Biochemist: An arginine on one of the target's helices meets all three binding loops of this nanobody. The target is a RelE/StbE family addiction module toxin from Thermodesulfobacteriota.

Its sequence is: MIWRVEFDDRARKELRRLDRQAQANILRYLRDRICTPEDPRRFGDPLRKNMSGFWKYRTGPYRIICDIQECVVTVRIVRIGHRKNIYTT

The starting nanobody is: QWQLVESGGGLVQAGGSLRLSCTASGFTFSISKMGWYRQTAGNEREWVALIIESGTAYYADSVKGRFTISRDNAKNTVYLQMNSLKPEDTAVYYCTATTIDYENYDIYEYWGQGTPVTVSS

This is the structural model for those sequences.
Amino acid sequence: MIWRVEFDDRARKELRRLDRQAQANILRYLRDRICTPEDPRRFGDPLRKNMSGFWKYRTGPYRIICDIQECVVTVRIVRIGHRKNIYTT
Amino acid sequence: QWQLVESGGGLVQAGGSLRLSCTASGFTFSISKMGWYRQTAGNEREWVALIIESGTAYYADSVKGRFTISRDNAKNTVYLQMNSLKPEDTAVYYCTATTIDYENYDIYEYWGQGTPVTVSS
């Protein structure tokens, strides 16, 4: 099965606020790493505490937080941002 | 406009071979992931093969060793060489492309119209 990527509305808004090069790099990272038959966890780190159950990817100064949904073979992107800002509300 | 056009389907005897082609237009082929799915009547579409930008190929277990996916970026074409065909390979074969939609900030999957393959015993 090939893993798919879907974006939450918040993550899409966060991506839109980044410059074009960052947008392109993040989208290519997700397509290249996630949209394959291989386990999407292999490049990520599990999050802890109040974000337990979520996973994080790193690409350059950016972080991508996702929910890996095994039943539907989908990685749902919930947050995208610079490492300094990703954990603020 | 994004378009994928499959060709090369037809009727072949079990044990035979067939080569499917899929020509792409309207997107950047060289940076897209290309693949094949198949569907039999009354069933969900089944993944068959994927080739990524670098040329690395992935296969479903049911076709490993018999099918080969390849790409020709100069012709914007992906191929599926199907050898040692079995009656259970009978299906409509769909070409797919996974690409980036920069307008909508999304990763999108495009589909061809499909090409029927019948493998007779």

Structural biologist: That is the target's Arg31. The structures and effects here all come from computer prediction, with nothing measured at the bench. Each binder mutant is compared with the baseline, the best design so far.

Biochemist: Is Ile107Thr/Glu109Leu in CDR3 worth making?

Structural biologist: Probably not; binding is predicted to fall sharply. Ile107 rests against the target's Val5, Leu30 and Arg31, while Glu109 pairs with its Arg4. The mutant has no reliable pose, and either lost hydrophobic packing or lost charge could be responsible.

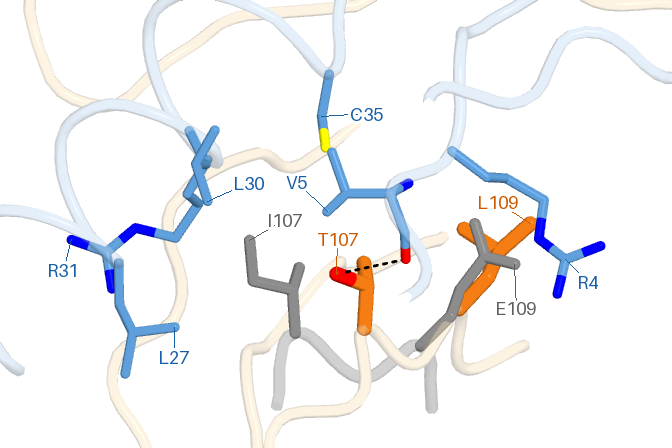
Ile107Thr/Glu109Leu, with old side chains gray, new ones orange, and target residues including Arg4, Val5, Leu30 and Arg31 blue. Here and below, any dashes link polar atoms that lie close in one sampled model; the text follows the consensus of the predictions, so the two can differ.

Biochemist: Does Tyr102Phe in CDR3 damage the interface?

Structural biologist: Yes, predicted binding suffers badly. Tyr102 lies against the target's Ala24 and Leu27. Phenylalanine lacks only the hydroxyl, yet the mutant cannot be placed confidently, which that packing doesn't explain.

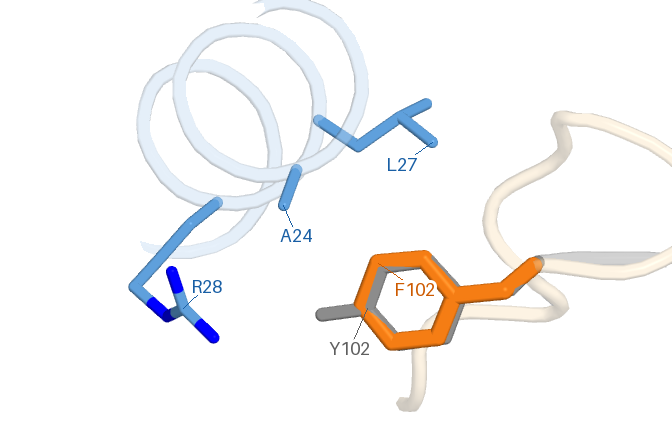
Tyr102Phe beside target Ala24, Leu27 and Arg28.

Biochemist: True or false: Tyr105Trp, also in CDR3, weakens binding.

Structural biologist: True, as predicted. Tyr105 makes a backbone hydrogen bond to the target's Arg12 and nestles against its Leu15, Arg16 and Gln23. Tryptophan may be too bulky there, though its placement is uncertain.

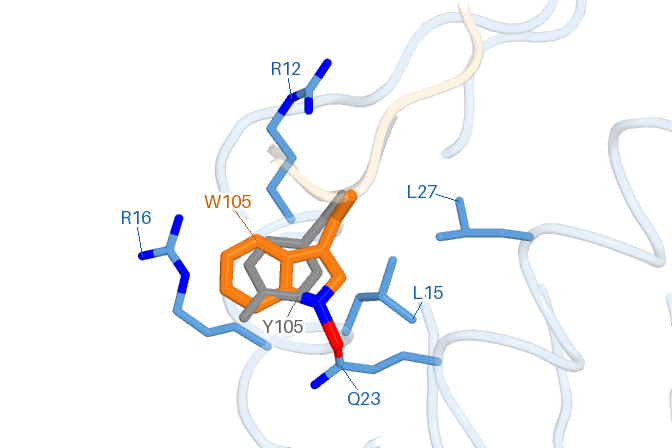
Tyr105Trp among target Arg12, Leu15, Arg16 and Gln23.

Biochemist: Is Tyr105Gln worthwhile?

Structural biologist: Probably not; a drop in binding is expected. Polar glutamine may cover the target's Leu15 and Arg16 less well than the ring does, but there is no dependable pose to confirm that.

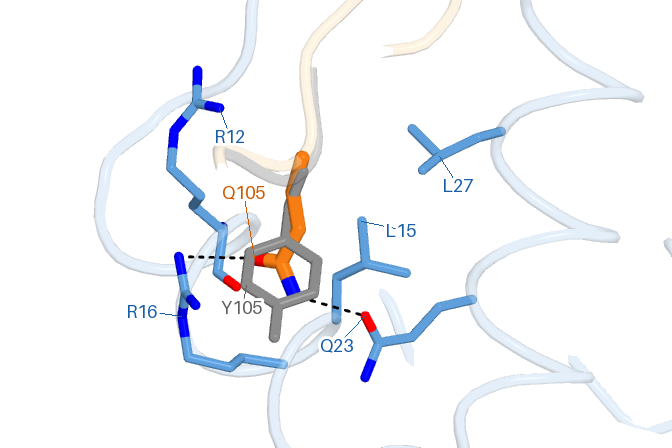
Tyr105Gln among target Arg12, Leu15, Arg16 and Gln23.

Biochemist: Would Asp106Leu, next door, harm the interface?

Structural biologist: Yes, modelled binding suffers. Asp106 forms a salt bridge with the target's Arg12, which leucine cannot do. That plausibly explains the loss, although the new contacts are unresolved.

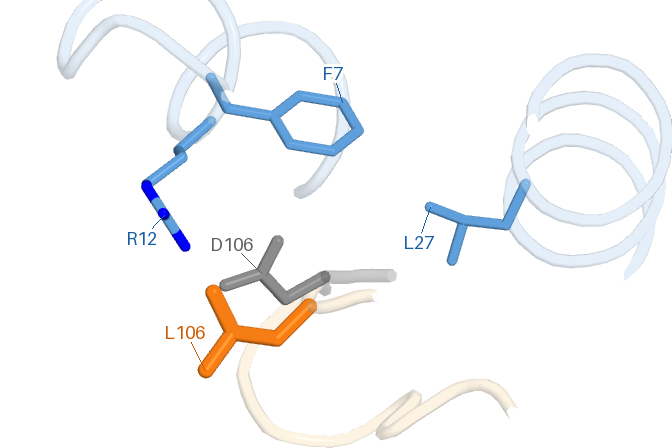
Asp106Leu near target Phe7, Arg12 and Leu27.

Biochemist: True or false: Thr98Arg/Ile100Leu in CDR3 binds less well than the baseline.

Structural biologist: True, far less well by prediction. Thr98 only grazes the target's Arg31, while Ile100 fits against its Leu27, Arg28 and Arg31. Added positive charge could be repelled, or leucine's different branching could fit poorly. No trustworthy pose emerges.

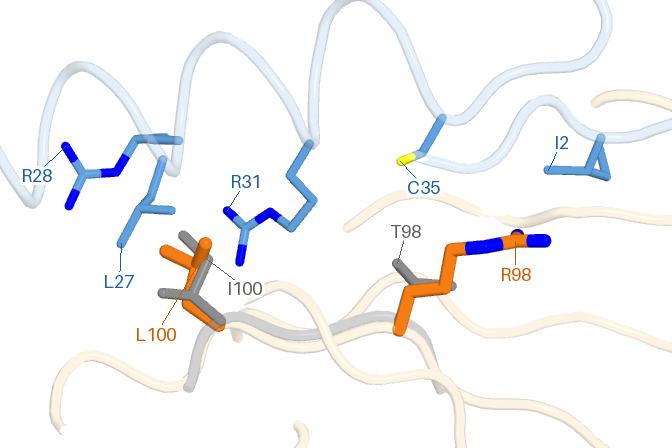
Thr98Arg/Ile100Leu near target Leu27, Arg28, Arg31 and Cys35.

Biochemist: What about Tyr105His? Worth it?

Structural biologist: Probably not; computed binding falls steeply, and the pose becomes uncertain. A smaller, more polar ring seems a poor substitute for tyrosine against the target's Leu15 and Arg16.

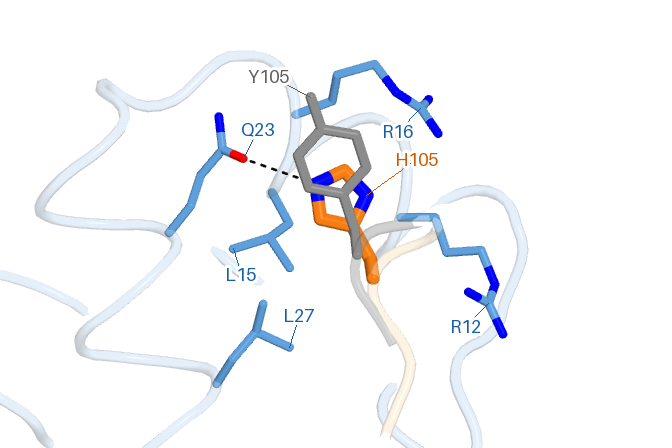
Tyr105His among target Arg12, Leu15, Arg16 and Gln23.

Biochemist: Does Lys33Ala/Tyr58Arg, in CDR1 and CDR2, hurt the interface?

Structural biologist: No, binding is predicted to hold. Ala33 keeps lysine's contact with the target's Arg31 but loses its Asp32. Arg58 trades tyrosine's packing against target Pro37 and Glu38 for a Glu38 salt bridge, close to the like-charged target Arg42. Gains and losses may cancel, and the baseline stays.

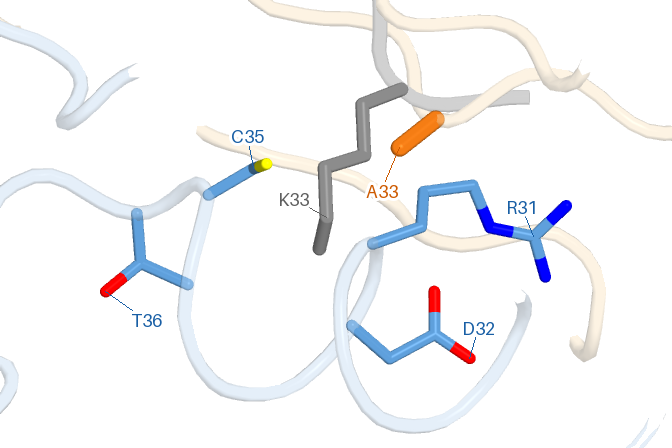
Lys33Ala beside target Arg31, Asp32, Cys35 and Thr36.

Biochemist: True or false: Lys33Ile/Tyr105Gln loses ground.

Structural biologist: False; it is expected to bind about as well, and isn't kept. Ile33 touches the target's Arg31 but not its Asp32. Gln105 hydrogen-bonds to target Gln23 while giving up tyrosine's other partners. Since Tyr105Gln alone does worse, Lys33Ile appears to compensate.

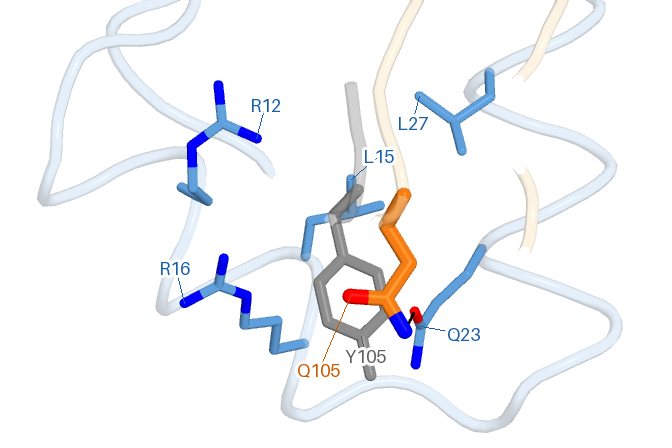
Tyr105Gln with target Arg12, Leu15, Arg16 and Gln23.

Biochemist: Is Glu53Lys/Tyr58Ile in CDR2 worth a try?

Structural biologist: Probably not; a large loss of binding is predicted. Glu53 pairs with the target's Arg31, albeit near its Asp32, and Tyr58 covers its Pro37 and Glu38. Charge reversal or removal of the ring could each hurt, but the mutant's placement is unreliable.

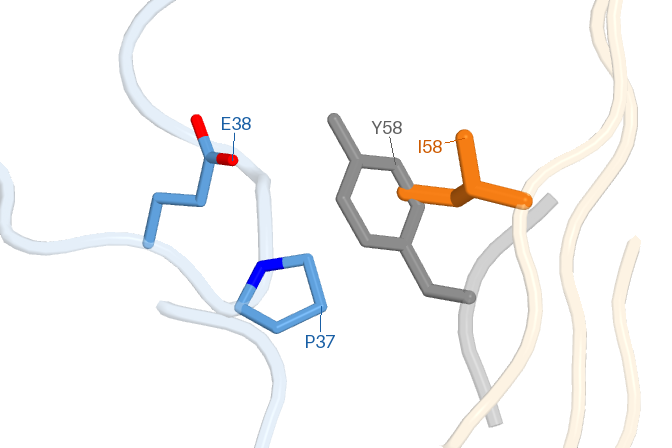
Tyr58Ile beside target Pro37 and Glu38.

Biochemist: Can you tell me whether Ile100Lys/Asp106Ser damages the interface?

Structural biologist: Yes, modelled binding suffers greatly, leaving no convincing pose. Lysine brings positive charge where isoleucine meets the target's Arg28 and Arg31, and serine cannot keep the salt bridge to its Arg12. Both may matter.

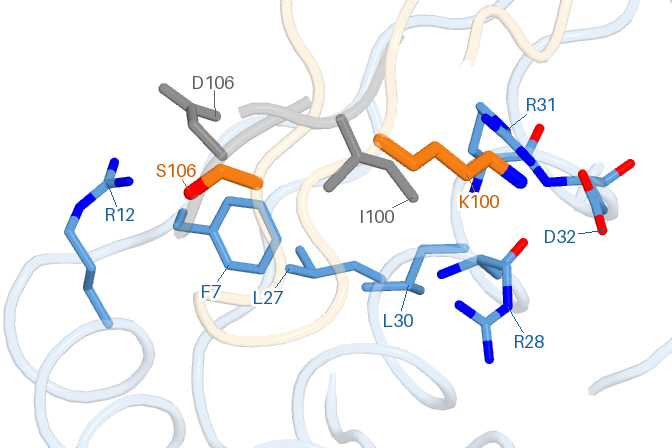
Ile100Lys/Asp106Ser laid onto the earlier design's pose, near target Arg12, Leu27, Arg28 and Arg31.

Biochemist: True or false: Ile31Asp in CDR1 falls short of the baseline.

Structural biologist: False; it is predicted to bind far better. The binder's Ile31 makes a backbone hydrogen bond to the target's Arg31. Aspartate keeps that and adds a salt bridge to the same arginine, so charge pairing probably drives the gain. The binder's Leu50 also picks up target Thr36. This becomes the baseline.

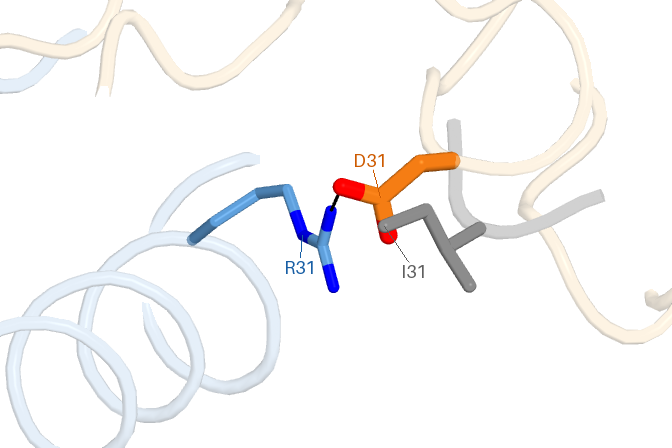
The binder's Ile31Asp beside target Arg31.

Biochemist: Is Tyr58Arg worth adding to that?

Structural biologist: Probably not; binding is expected to fall. Tyrosine's packing against the target's Pro37 and Glu38 goes, and arginine finds no lasting partner. The binder's Asp31 also loses its salt bridge, although its Lys33 gains hydrogen bonds to the target's backbone.

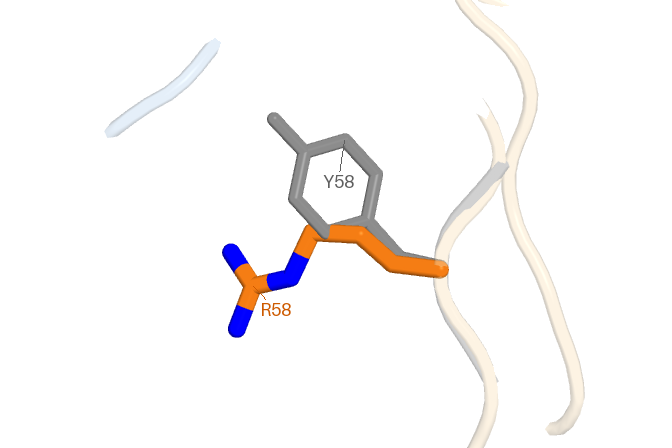
Tyr58Arg, with the old binder laid onto the new pose and no target residue close enough to draw.

Biochemist: Does Asn104Gly/Tyr105Leu in CDR3 harm the interface?

Structural biologist: No, predicted binding benefits, and both mutations join the baseline. Asn104 only brushes the target's Arg12, and glycine is similarly peripheral. Leu105 loses the backbone hydrogen bond to that arginine but still meets target Leu15, Arg16 and Gln23. Glycine's flexibility may help seat the leucine, though neither mutation can be credited separately.

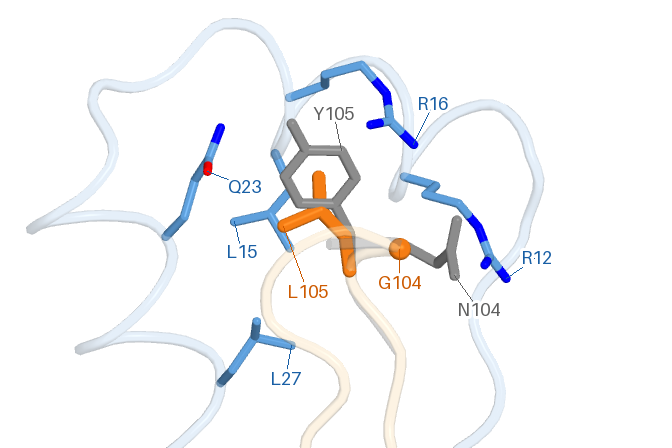
Asn104Gly/Tyr105Leu among target Arg12, Leu15, Arg16 and Gln23.

Biochemist: True or false: Lys33Ala/Tyr58Arg weakens this baseline.

Structural biologist: True, it is predicted to bind less well. Lys33 lies against the target's Cys35 and Arg31, despite the latter's like charge, whereas alanine scarcely reaches that arginine. Tyr58 now hydrogen-bonds to target Glu38 as well as packing there, and Arg58 offers only a salt bridge to it. Lost packing may outweigh the better charge match.

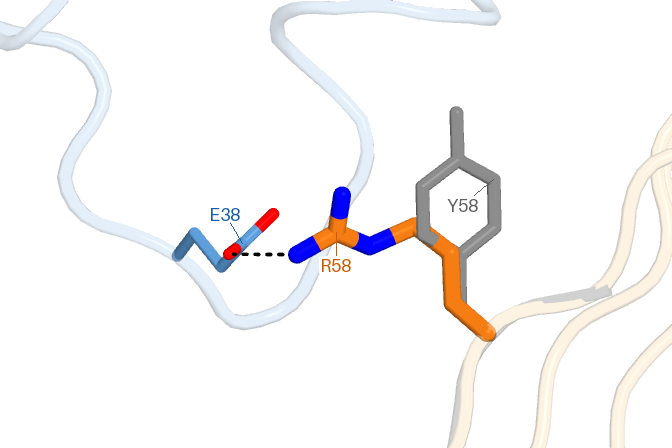
Tyr58Arg beside target Glu38, with the old binder laid onto the new pose.

Biochemist: And is Tyr58Arg alone worthwhile here?

Structural biologist: Probably not; computed binding drops sharply. The salt bridge to target Glu38 again replaces the ring's contacts, and the binder's Leu50 and Glu53 lose packing against target Ile2 and Arg31 respectively. The milder loss with Lys33Ala suggests that mutation cushions the change.

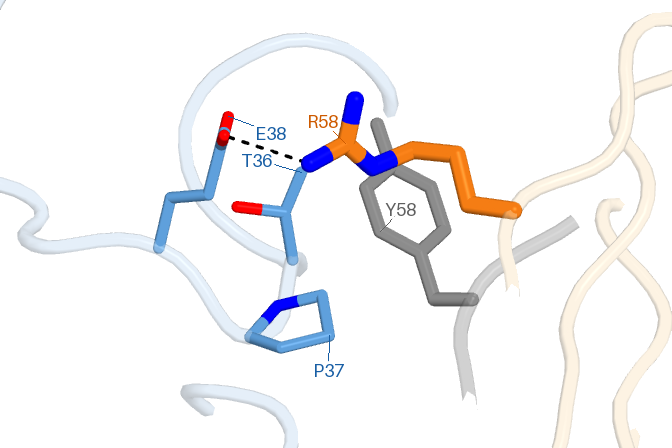
Tyr58Arg near target Thr36, Pro37 and Glu38.

Biochemist: Would Glu53Ala/Tyr58Arg damage the interface?

Structural biologist: No, binding is expected to hold, so the baseline stays. Ala53 gives up the salt bridge to the target's Arg31 but removes a like charge near its Asp32. Arg58 pairs with target Glu38, and the binder's Asp31 gains a bridge to target Arg28. Glu53Ala apparently offsets the cost of Tyr58Arg.

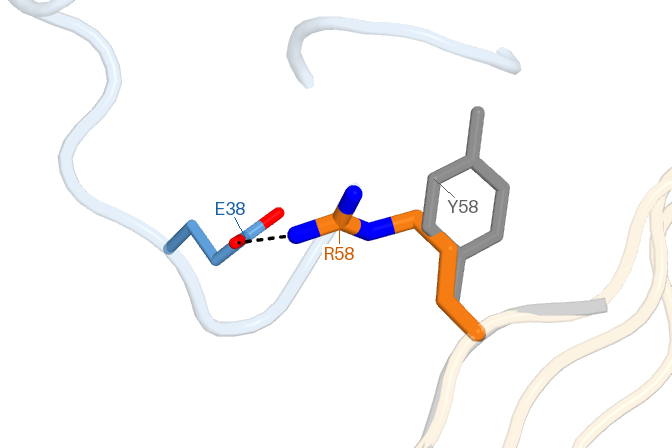
Tyr58Arg near target Glu38, with the old binder laid onto the new pose.

Biochemist: Which design comes out best overall?

Structural biologist: Ile31Asp/Asn104Gly/Tyr105Leu, with a confidently modelled interface and far better predicted binding than the start.

Its sequence is: QWQLVESGGGLVQAGGSLRLSCTASGFTFSDSKMGWYRQTAGNEREWVALIIESGTAYYADSVKGRFTISRDNAKNTVYLQMNSLKPEDTAVYYCTATTIDYEGLDIYEYWGQGTPVTVSS

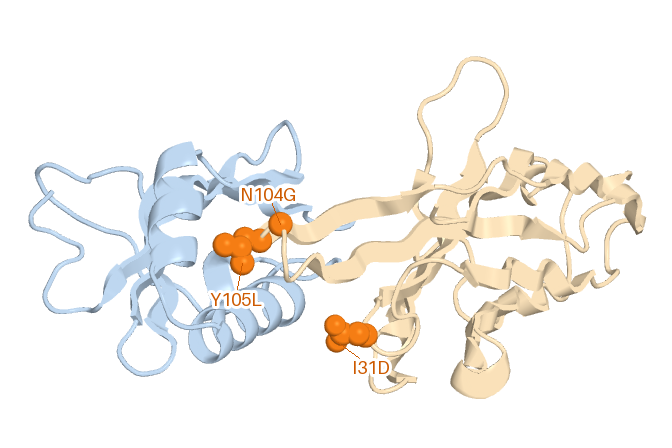
The final complex, with the target pale blue, the binder pale orange and side chains that differ from the start as orange spheres.

Biochemist: So what does this target want from a binder?

Structural biologist: The predictions favor acidic side chains facing its arginines. The binder's Asp31 and Glu53 pair with target Arg31, while its Glu103, Asp106 and Glu109 pair with target Arg20, Arg12 and Arg4 respectively. Support is clearest for Asp31 and Asp106, whereas Glu53 can go in at least one combination.

They also favor hydrophobic packing, with the binder's Ile100 and Ile107 around target Arg31, its Trp47 and Leu50 on target Ile2, and its Leu105, accompanied by Gly104, against target Leu15. Tyrosine suits binder positions 58 and 102, where it combines packing with hydrogen bonds to target Glu38 and Arg28 respectively.

They argue against phenylalanine at binder position 102, lone swaps to tryptophan, histidine or glutamine at 105, and arginine alone at 58, even when it makes a salt bridge. Extra positive charge near target Arg31 also looks best avoided, though that evidence comes only from double mutants.